Mutating a nanobody against a Shewanella diguanylate cyclase

A methionine, long, flexible and nonpolar, lies beside a pair of leucines on one helix of the target, a diguanylate cyclase from Shewanella. That helix, the neighboring strands and their loops formed the site for a 112-residue nanobody. All structures and binding effects described here were computed, and none were measured.

The target sequence, which may be a single domain of the enzyme: MFDIDNFKSINDRYGHHIGDLAIKAASKRTRRWLKKHDLVGRIGGEEFLIVLENTSKKEAYNIADRIRHGIETQVFQFDDVTVEFTISLGVAALNEHTTSLLGLMKQADDALYRAKFSGKNKVCLAA

The starting nanobody: EVQLVESGGGLVQAGGSLRLSCVASGIGFNLPVMAWYRQPPGNERDWVATILFRLTEYADSVKGRFTVSRDNAKNTLYLQMNSLEPEDTATYYCWDFFRKIWGQGTLVTVSS

Co-folded model of the target and the binder:
């Protein structure tokens, strides 16, 4: 699960059209690191969900950090403006204590919250 | 503001079928994570089913009898309930995981 850092500032500085392009760019850049059967979708204004099949917690962390780094280091050209932004991500995986989709989602959401409130531009794992 | 409205409840005989609908209004985005819950008379609200994109998960008590689905073009979540039993009598609620909102509920009564 991930969220675009400081997305309100992008909208305030560049307008909602550029904000919408940033959302599309984040989605497109994320897809680059996913397998054909992996899922990514928008769940809110600037918030996204990724589902990785047959992927360990450690592998999921590494994929999440590659996505984060890829966005951090990319300079995006939207129309006639240049935009830079980062994302924060929360990662959870199924285990003996997390055996349901809703449980998995709650752990990922809690981990995303920690990433956002511990400095942003990072990946946090569920406990 | 997003609102969820359930419909399709009613009285049905044991062994019968119903399809519940949950229509979401005021939404500019997809609803990738939705759930169905039910509250039997005098009891707590119990989880029934979850849909996450195309992934589905069911409570053991309804597996093989209930099917959750959705139509994103209509912003509608469905619960197909087959082989209904008197124990399925409850008010059924849809739930949006990220917005933390409930529908008003629709009553299903299964008679023997």
């Amino acid at each position: 699960m991930f969220d675009i850092d400081n997305f309100k500032s992008i909208n305030d500085r560049y307008g909602h059209h550029i904000g919408d392009l940033a959302i599309k760019a984040a989605s497109k850049r994320t897809r680059r690191w996913l397998k054909k059967h992996d899922l990514v979708g928008r769940i809110g204004g600037e918030e996204f969900l990724i589902v990785l099949e047959n992927t360990s917690k450690k592998e999921a962390y590494n994929i999440a950090d590659r996505i984060r780094h890829g966005i951090e280091t990319q300079v995006f050209q939207f129309d006639d403006v240049t935009v830079e932004f980062t994302i924060s991500l929360g990662v959870a995986a199924l285990n003996e204590h997390t055996t349901s989709l809703l449980g998995l989602m709650k752990q990922a959401d809690d981990a995303l919250y920690r990433a956002k409130f511990s400095g942003k531009n990072k990946v946090c794992l569920a406990a | 503001e997003v609102q969820l409205v359930e419909s399709g409840g009613g009285l049905v005989q044991a062994g019968g079928s119903l399809r519940l609908s949950c229509v979401a209004s005021g939404i500019g985005f997809n609803l990738p994570v939705m759930a169905w819950y039910r509250q039997p008379p005098g009891n707590e609200r119990d989880w029934v089913a979850t849909i996450l994109f195309r992934l589905t998960e069911y409570a053991d008590s309804v597996k093989g009898r209930f099917t959750v689905s959705r139509d994103n073009a209509k912003n509608t979540l469905y619960l197909q309930m087959n082989s209904l039993e008197p124990e399925d009598t409850a008010t059924y609620y849809c739930w949006d995981f990220f917005r933390k909102i409930w529908g008003q509920g629709t009553l299903v009564t299964v008679s023997s």

Residues are numbered sequentially along each chain, without an antibody numbering scheme. Every mutation was made in the nanobody, on the running best, which at first was the starting design.

Mutant 1. L52F with L55T scored far below the starting design. In CDR2, L52 had rested against target L49 and M105, while L55 only grazed target L39, V51 and L101. The mutant could not be placed reliably on the target. A bulky ring may have crowded this nonpolar patch, or threonine may have suited it poorly.

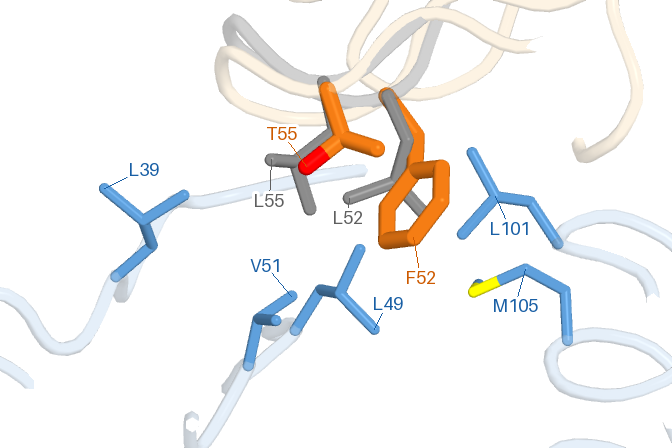
L52F and L55T laid onto the earlier pose near target L39, L49, V51, L101 and M105, with old side chains gray, new ones orange and target residues blue. Dashes in these pictures mark polar contacts in a single prediction; the text goes by what most predictions agree on, which may be fewer bonds.

Mutant 2. F97S with F98L was predicted to diminish binding sharply. These CDR3 rings had flanked target M105, with F97 also touching target L102 and K106, and F98 reaching M1 and I43. No dependable binding mode remained, perhaps because the smaller side chains covered too little nonpolar surface.

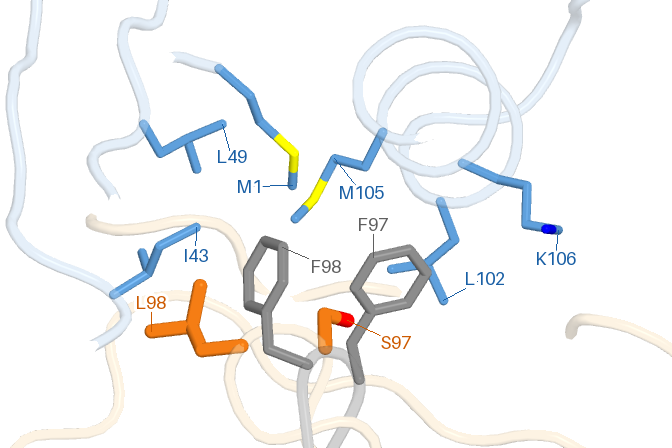
F97S and F98L with target M1, I43, L49, L102, M105 and K106.

Mutant 3. With F97I alone, the modelled interaction got weaker. Isoleucine kept the contact with target L102 but lost M105 and K106, and a new contact between binder L52 and target V51 did not compensate. Since both side chains are hydrophobic, the ring's reach and flat shape probably mattered.

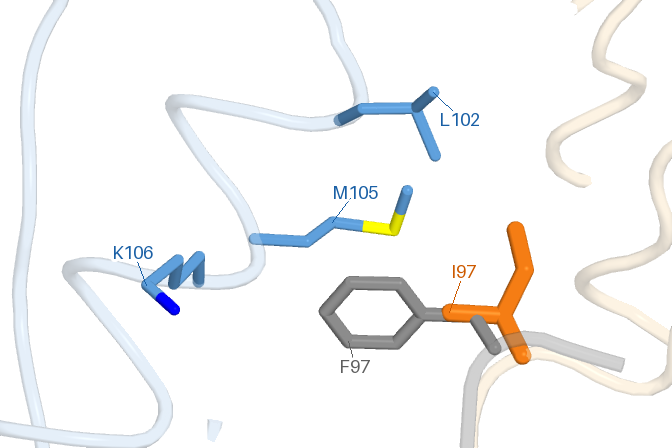
F97I with target L102, M105 and K106.

Mutant 4. R54T with F98Y came out ahead in the prediction and became the running best. In CDR2, R54 had leaned on target L39, which T54 only brushed. Y98 kept target I43, exchanged M1 and M105 for G44 and E47, and hydrogen-bonded to E47. Binder L52 also gained target L101. A ring tipped with a hydroxyl plausibly suits a spot where nonpolar surface meets a carboxylate, although the gain cannot be assigned to either mutation alone.

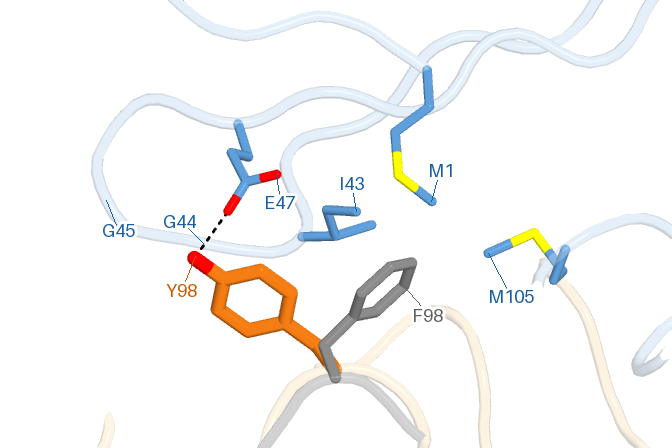
F98Y with target M1, I43, G44, G45, E47 and M105.

Mutant 5. The modelled interface deteriorated badly with F53Y and E57R. In CDR2, F53 had lain across target strand residues L39, V40, G41, L49 and V51. E57 had touched target S100 and L101 and hydrogen-bonded to the L101 backbone. The mutant had no trustworthy placement. Either a hydroxyl on the nonpolar patch or the reversed charge could have been responsible.

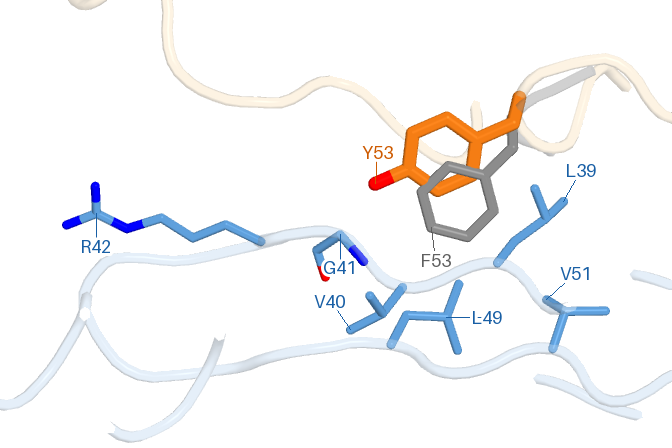
F53Y laid onto the earlier pose, with target L39, V40, G41, R42, L49 and V51.

Mutant 6. F53W with E57F also scored far below the running best, and its position on the target was uncertain. Tryptophan needed more room over the strands, while phenylalanine had no side-chain group able to replace the hydrogen bond to target L101. Their separate costs were unknown.

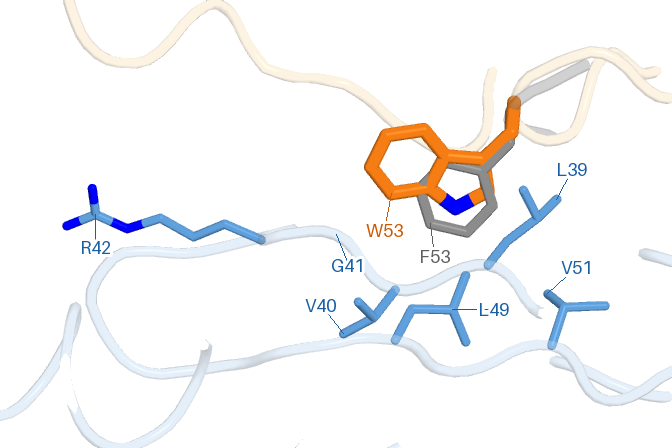
F53W laid onto the earlier pose, with target L39, V40, G41, R42, L49 and V51.

Mutant 7. F53Y with the reversion Y98F came out far behind in the prediction. Y53 lost target V40 but hydrogen-bonded to the backbone of G41 and L49. F98 returned to target M1, I43 and M105, giving up G44 and E47. New hydrogen bonds thus did not guarantee a gain, possibly because a buried hydroxyl must first shed its water. The reversion may have contributed too.

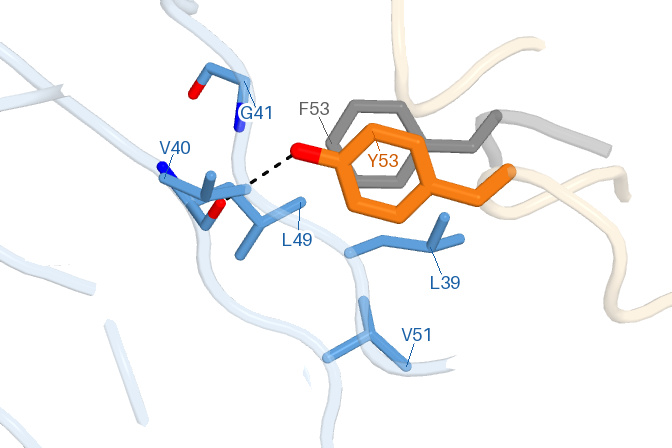
F53Y with target L39, V40, G41, L49 and V51.

Mutant 8. T50D with F97I made the modelled interaction much weaker, leaving no credible arrangement of the complex. T50, in CDR2, had touched target L102, and F97 in the running best met M105 and K106. F97I had already been unfavorable alone, and a carboxylate beside a leucine probably added to the penalty.

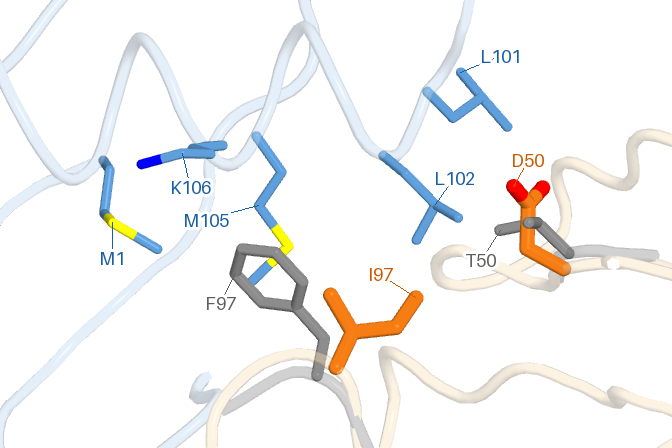
T50D and F97I with target M1, L101, L102, M105 and K106.

Mutant 9. L52I with F53W scored below the running best. I52 kept target L101 and M105 but lost L49, while W53 retained the strand contacts except V51. Binder W95 and F97 gained target L102 as T50 lost it, binder F29 left target G44, and the hydrogen bond from Y98 to target E47 disappeared. Tryptophan could therefore be accommodated, but the scattered changes suggested that the reshaped pair shifted the whole fit.

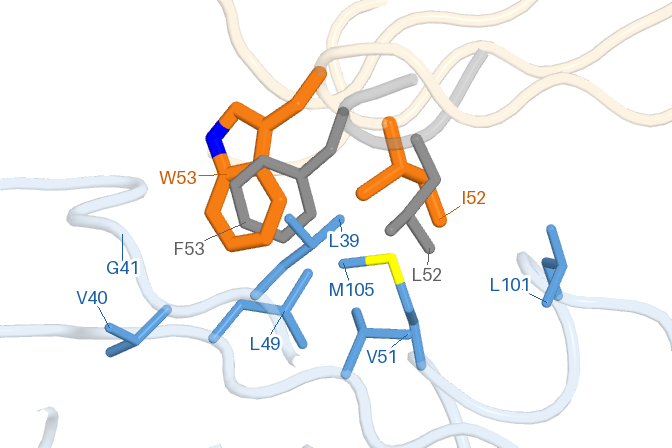
L52I and F53W with target L39, V40, G41, L49, V51, L101 and M105.

Mutant 10. E57N alone was predicted to diminish binding severely, and no reliable complex emerged. Glutamate had hydrogen-bonded to the backbone of target L101, at the start of a helix, where exposed backbone NH groups often favor a negative charge. The shorter, neutral asparagine may have lacked the reach, the charge or both.

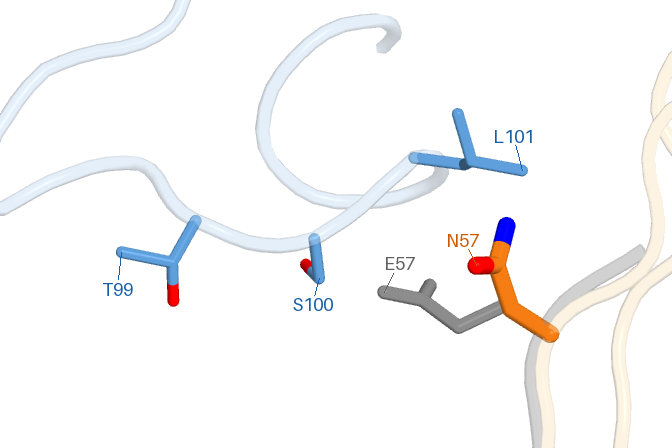
E57N laid onto the earlier pose, with target T99, S100 and L101.

Mutant 11. F97W was predicted to boost binding and became the running best, carried forward with R54T and F98Y. Tryptophan kept target M105 and traded K106 for M1 and D109, while binder T50 and L55 gained target L101. Its broad ring probably covered the methionines better, consistent with the loss seen for the smaller isoleucine. In this model Y98 still touched target E47, though without the hydrogen bond.

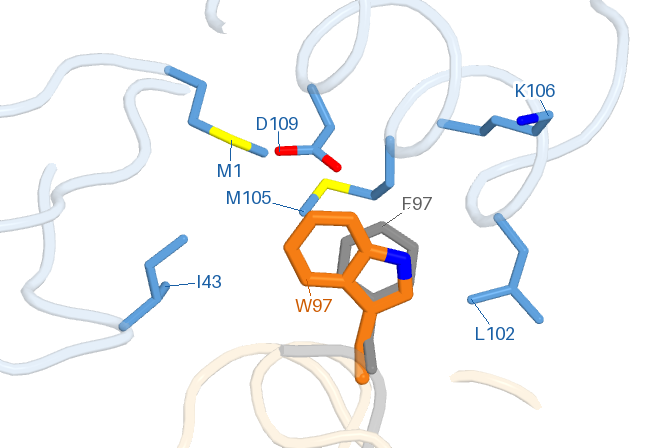
F97W with target M1, I43, L102, M105, K106 and D109.

Mutant 12. With Y98G, the modelled interface deteriorated greatly. Tyrosine had covered target I43, G44 and E47, whereas glycine scarcely reached I43. Binder F29 also lost target I43, and T50 lost L101. Removing the ring probably left a gap and may have loosened CDR3.

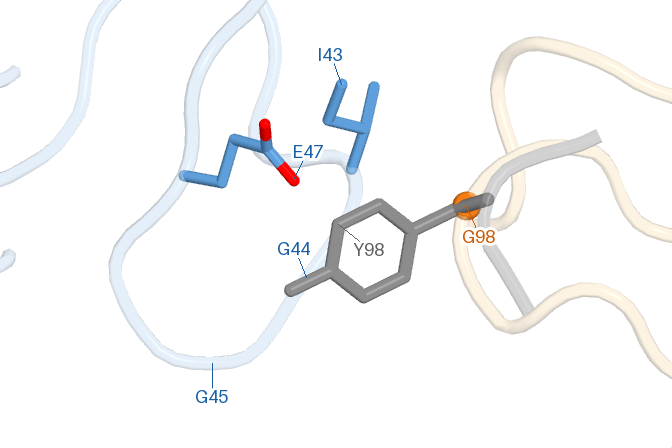
Y98G with target I43, G44, G45 and E47.

Mutant 13. F29L scored about level with the running best, which was kept. In CDR1, F29 had lain against target R42, I43 and G44, but leucine made no persistent contact. Binder P32 lost target R42, T50 lost L101 and F53 lost V40. Meanwhile, binder N30 gained a hydrogen bond to the target R42 backbone and L55 reached L39. These gains may have offset the losses, and the ring appeared dispensable.

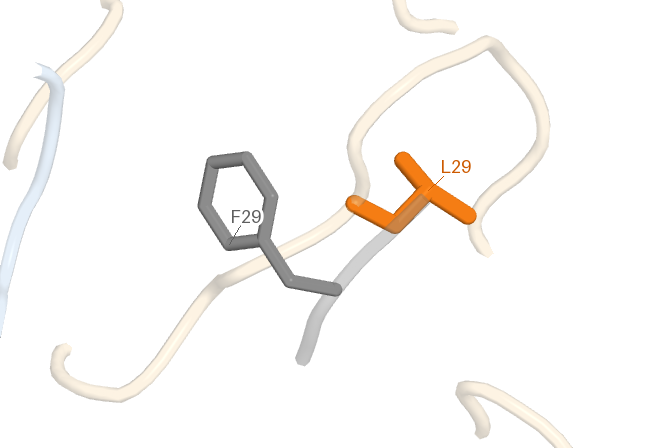
F29L with the old binder laid onto the new pose and no target residue close enough to be drawn.

Mutant 14. F53R came out far behind in the prediction, with no convincing placement on the target. It put a flexible, charged side chain where a flat ring had covered target L39, V40, G41, L49 and V51. Burying a charge among these residues was probably costly.

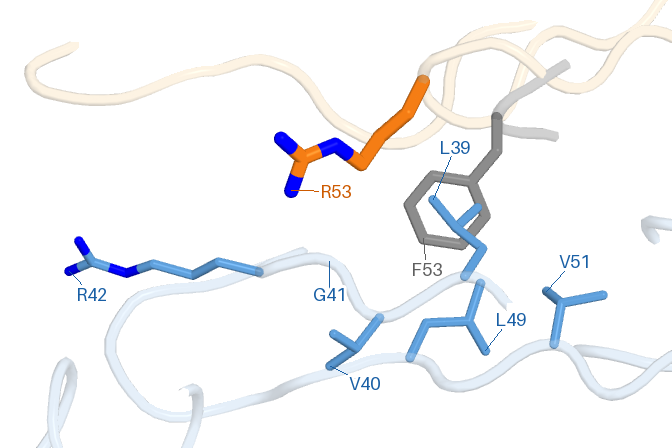
F53R with target L39, V40, G41, R42, L49 and V51.

Mutant 15. F53Y with L55T made the modelled interaction far weaker, and the binding mode was unresolved. Both introduced hydroxyls at nonpolar contacts, F53 on the target strands and L55 against target L101. Every mutant containing either change had fared poorly, but neither had been tested alone.

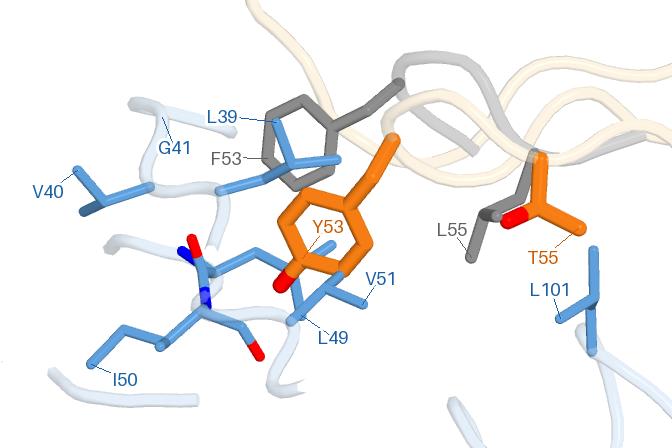
F53Y and L55T laid onto the earlier pose, with target L39, V40, G41, L49, I50, V51 and L101.

Mutant 16. V33E with Y98H scored far below the running best and gave no dependable model of the complex. V33, in CDR1, had touched target M105, an unlikely partner for a carboxylate. Histidine offered a smaller, more polar ring to target I43, G44 and E47. Either could have disrupted the fit.

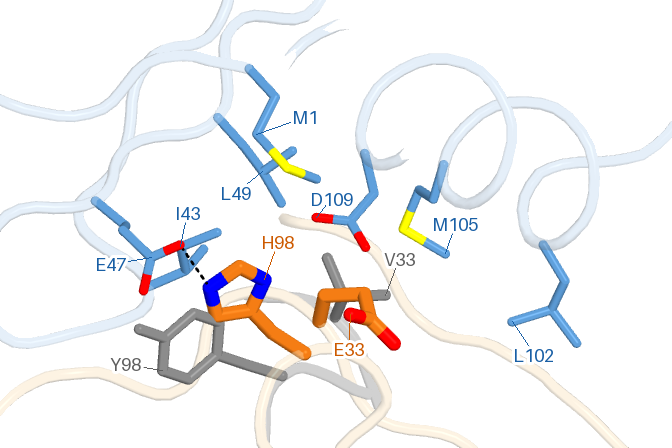
V33E and Y98H with target M1, I43, E47, L49, L102, M105 and D109.

Mutant 17. E57Q was predicted to diminish binding drastically, again leaving the nanobody's position in doubt. Glutamine has nearly the shape of glutamate and can still accept a hydrogen bond. Together with E57N, this suggested that the negative charge itself mattered beside target S100 and L101.

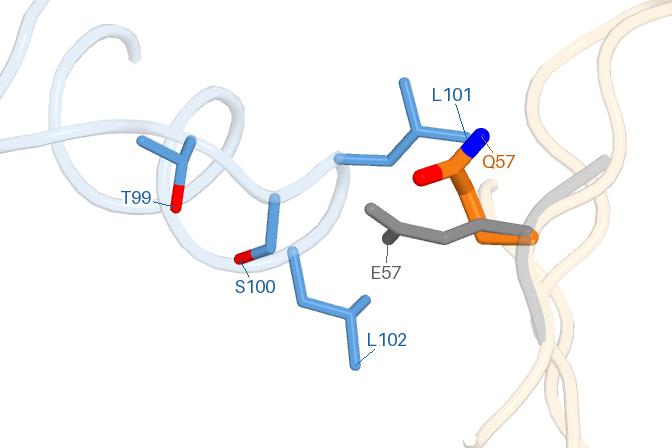
E57Q laid onto the earlier pose, with target T99, S100, L101 and L102.

Mutant 18. L52Y with E57D caused the modelled interface to deteriorate steeply, with no reliable placement. Tyrosine may have been too large for the space leucine filled among target L49, L101 and M105. Aspartate kept the charge but may have fallen short of the L101 backbone. The pairing left both explanations open.

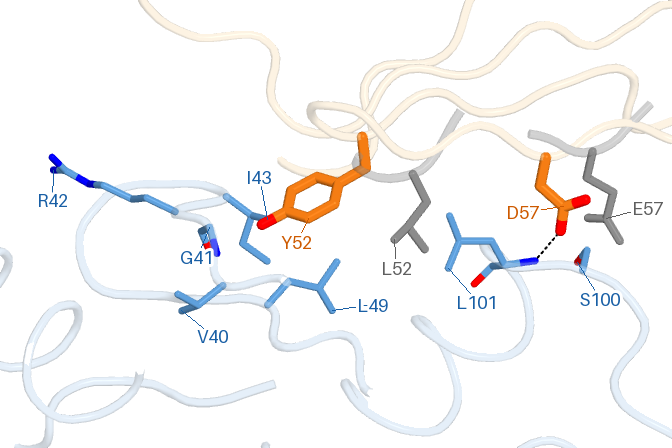
L52Y and E57D with target V40, G41, R42, I43, L49, S100 and L101.

Mutant 19. P32N with Y98V came out behind in the prediction. In CDR1, P32 had rested on target R42 and I43, whereas N32 hydrogen-bonded to the R42 backbone. V98 kept target I43 but lost G44 and E47, and binder F29 left the target's R42–G44 stretch. New contacts from binder F53, L55 and W97, to target I43, L39 and L102 respectively, did not make up the difference. As with glycine, poorer coverage at position 98 was a plausible cause, though P32N may have shared in it.

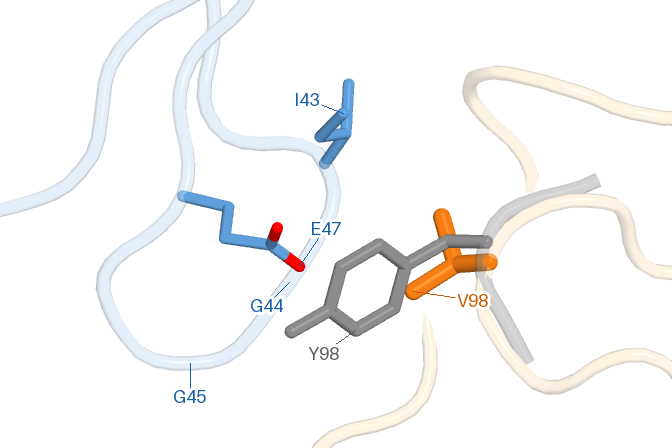
Y98V with target I43, G44, G45 and E47.

The best design overall was mutant 11, carrying R54T, F97W and F98Y. It scored far above the starting design, and its interface was predicted with confidence.

Its sequence: EVQLVESGGGLVQAGGSLRLSCVASGIGFNLPVMAWYRQPPGNERDWVATILFTLTEYADSVKGRFTVSRDNAKNTLYLQMNSLEPEDTATYYCWDWYRKIWGQGTLVTVSS

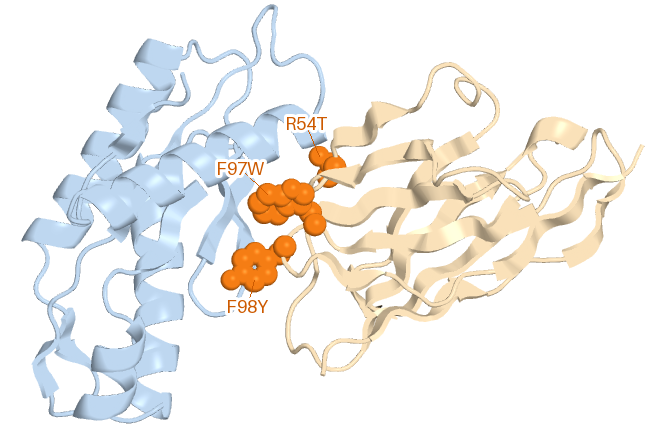
The whole final complex, with the target pale blue, the binder pale orange and the side chains that differ from the start as orange spheres.

For this target, the predictions favored a nonpolar CDR2 core with a charged anchor beside it. That meant phenylalanine at binder position 53 over target L39, G41, L49 and V51, leucine at 52 against L49, L101 and M105, and glutamate at 57 by the L101 backbone. In CDR3 they favored large aromatics: tryptophan at 97 against target M1, M105 and D109, and tyrosine at 98 against I43, G44 and E47. Binder position 29 tolerated leucine, and position 54 accepted threonine.

The clearest things to avoid were arginine at 53, neutral amides at 57, and shrinking 97 or 98. With less certainty, because the mutations came in pairs, the predictions also disfavored larger rings at 52 and 53, hydroxyls at 53 and 55, and acidic side chains at 33 and 50, which face the nonpolar side of the target helix.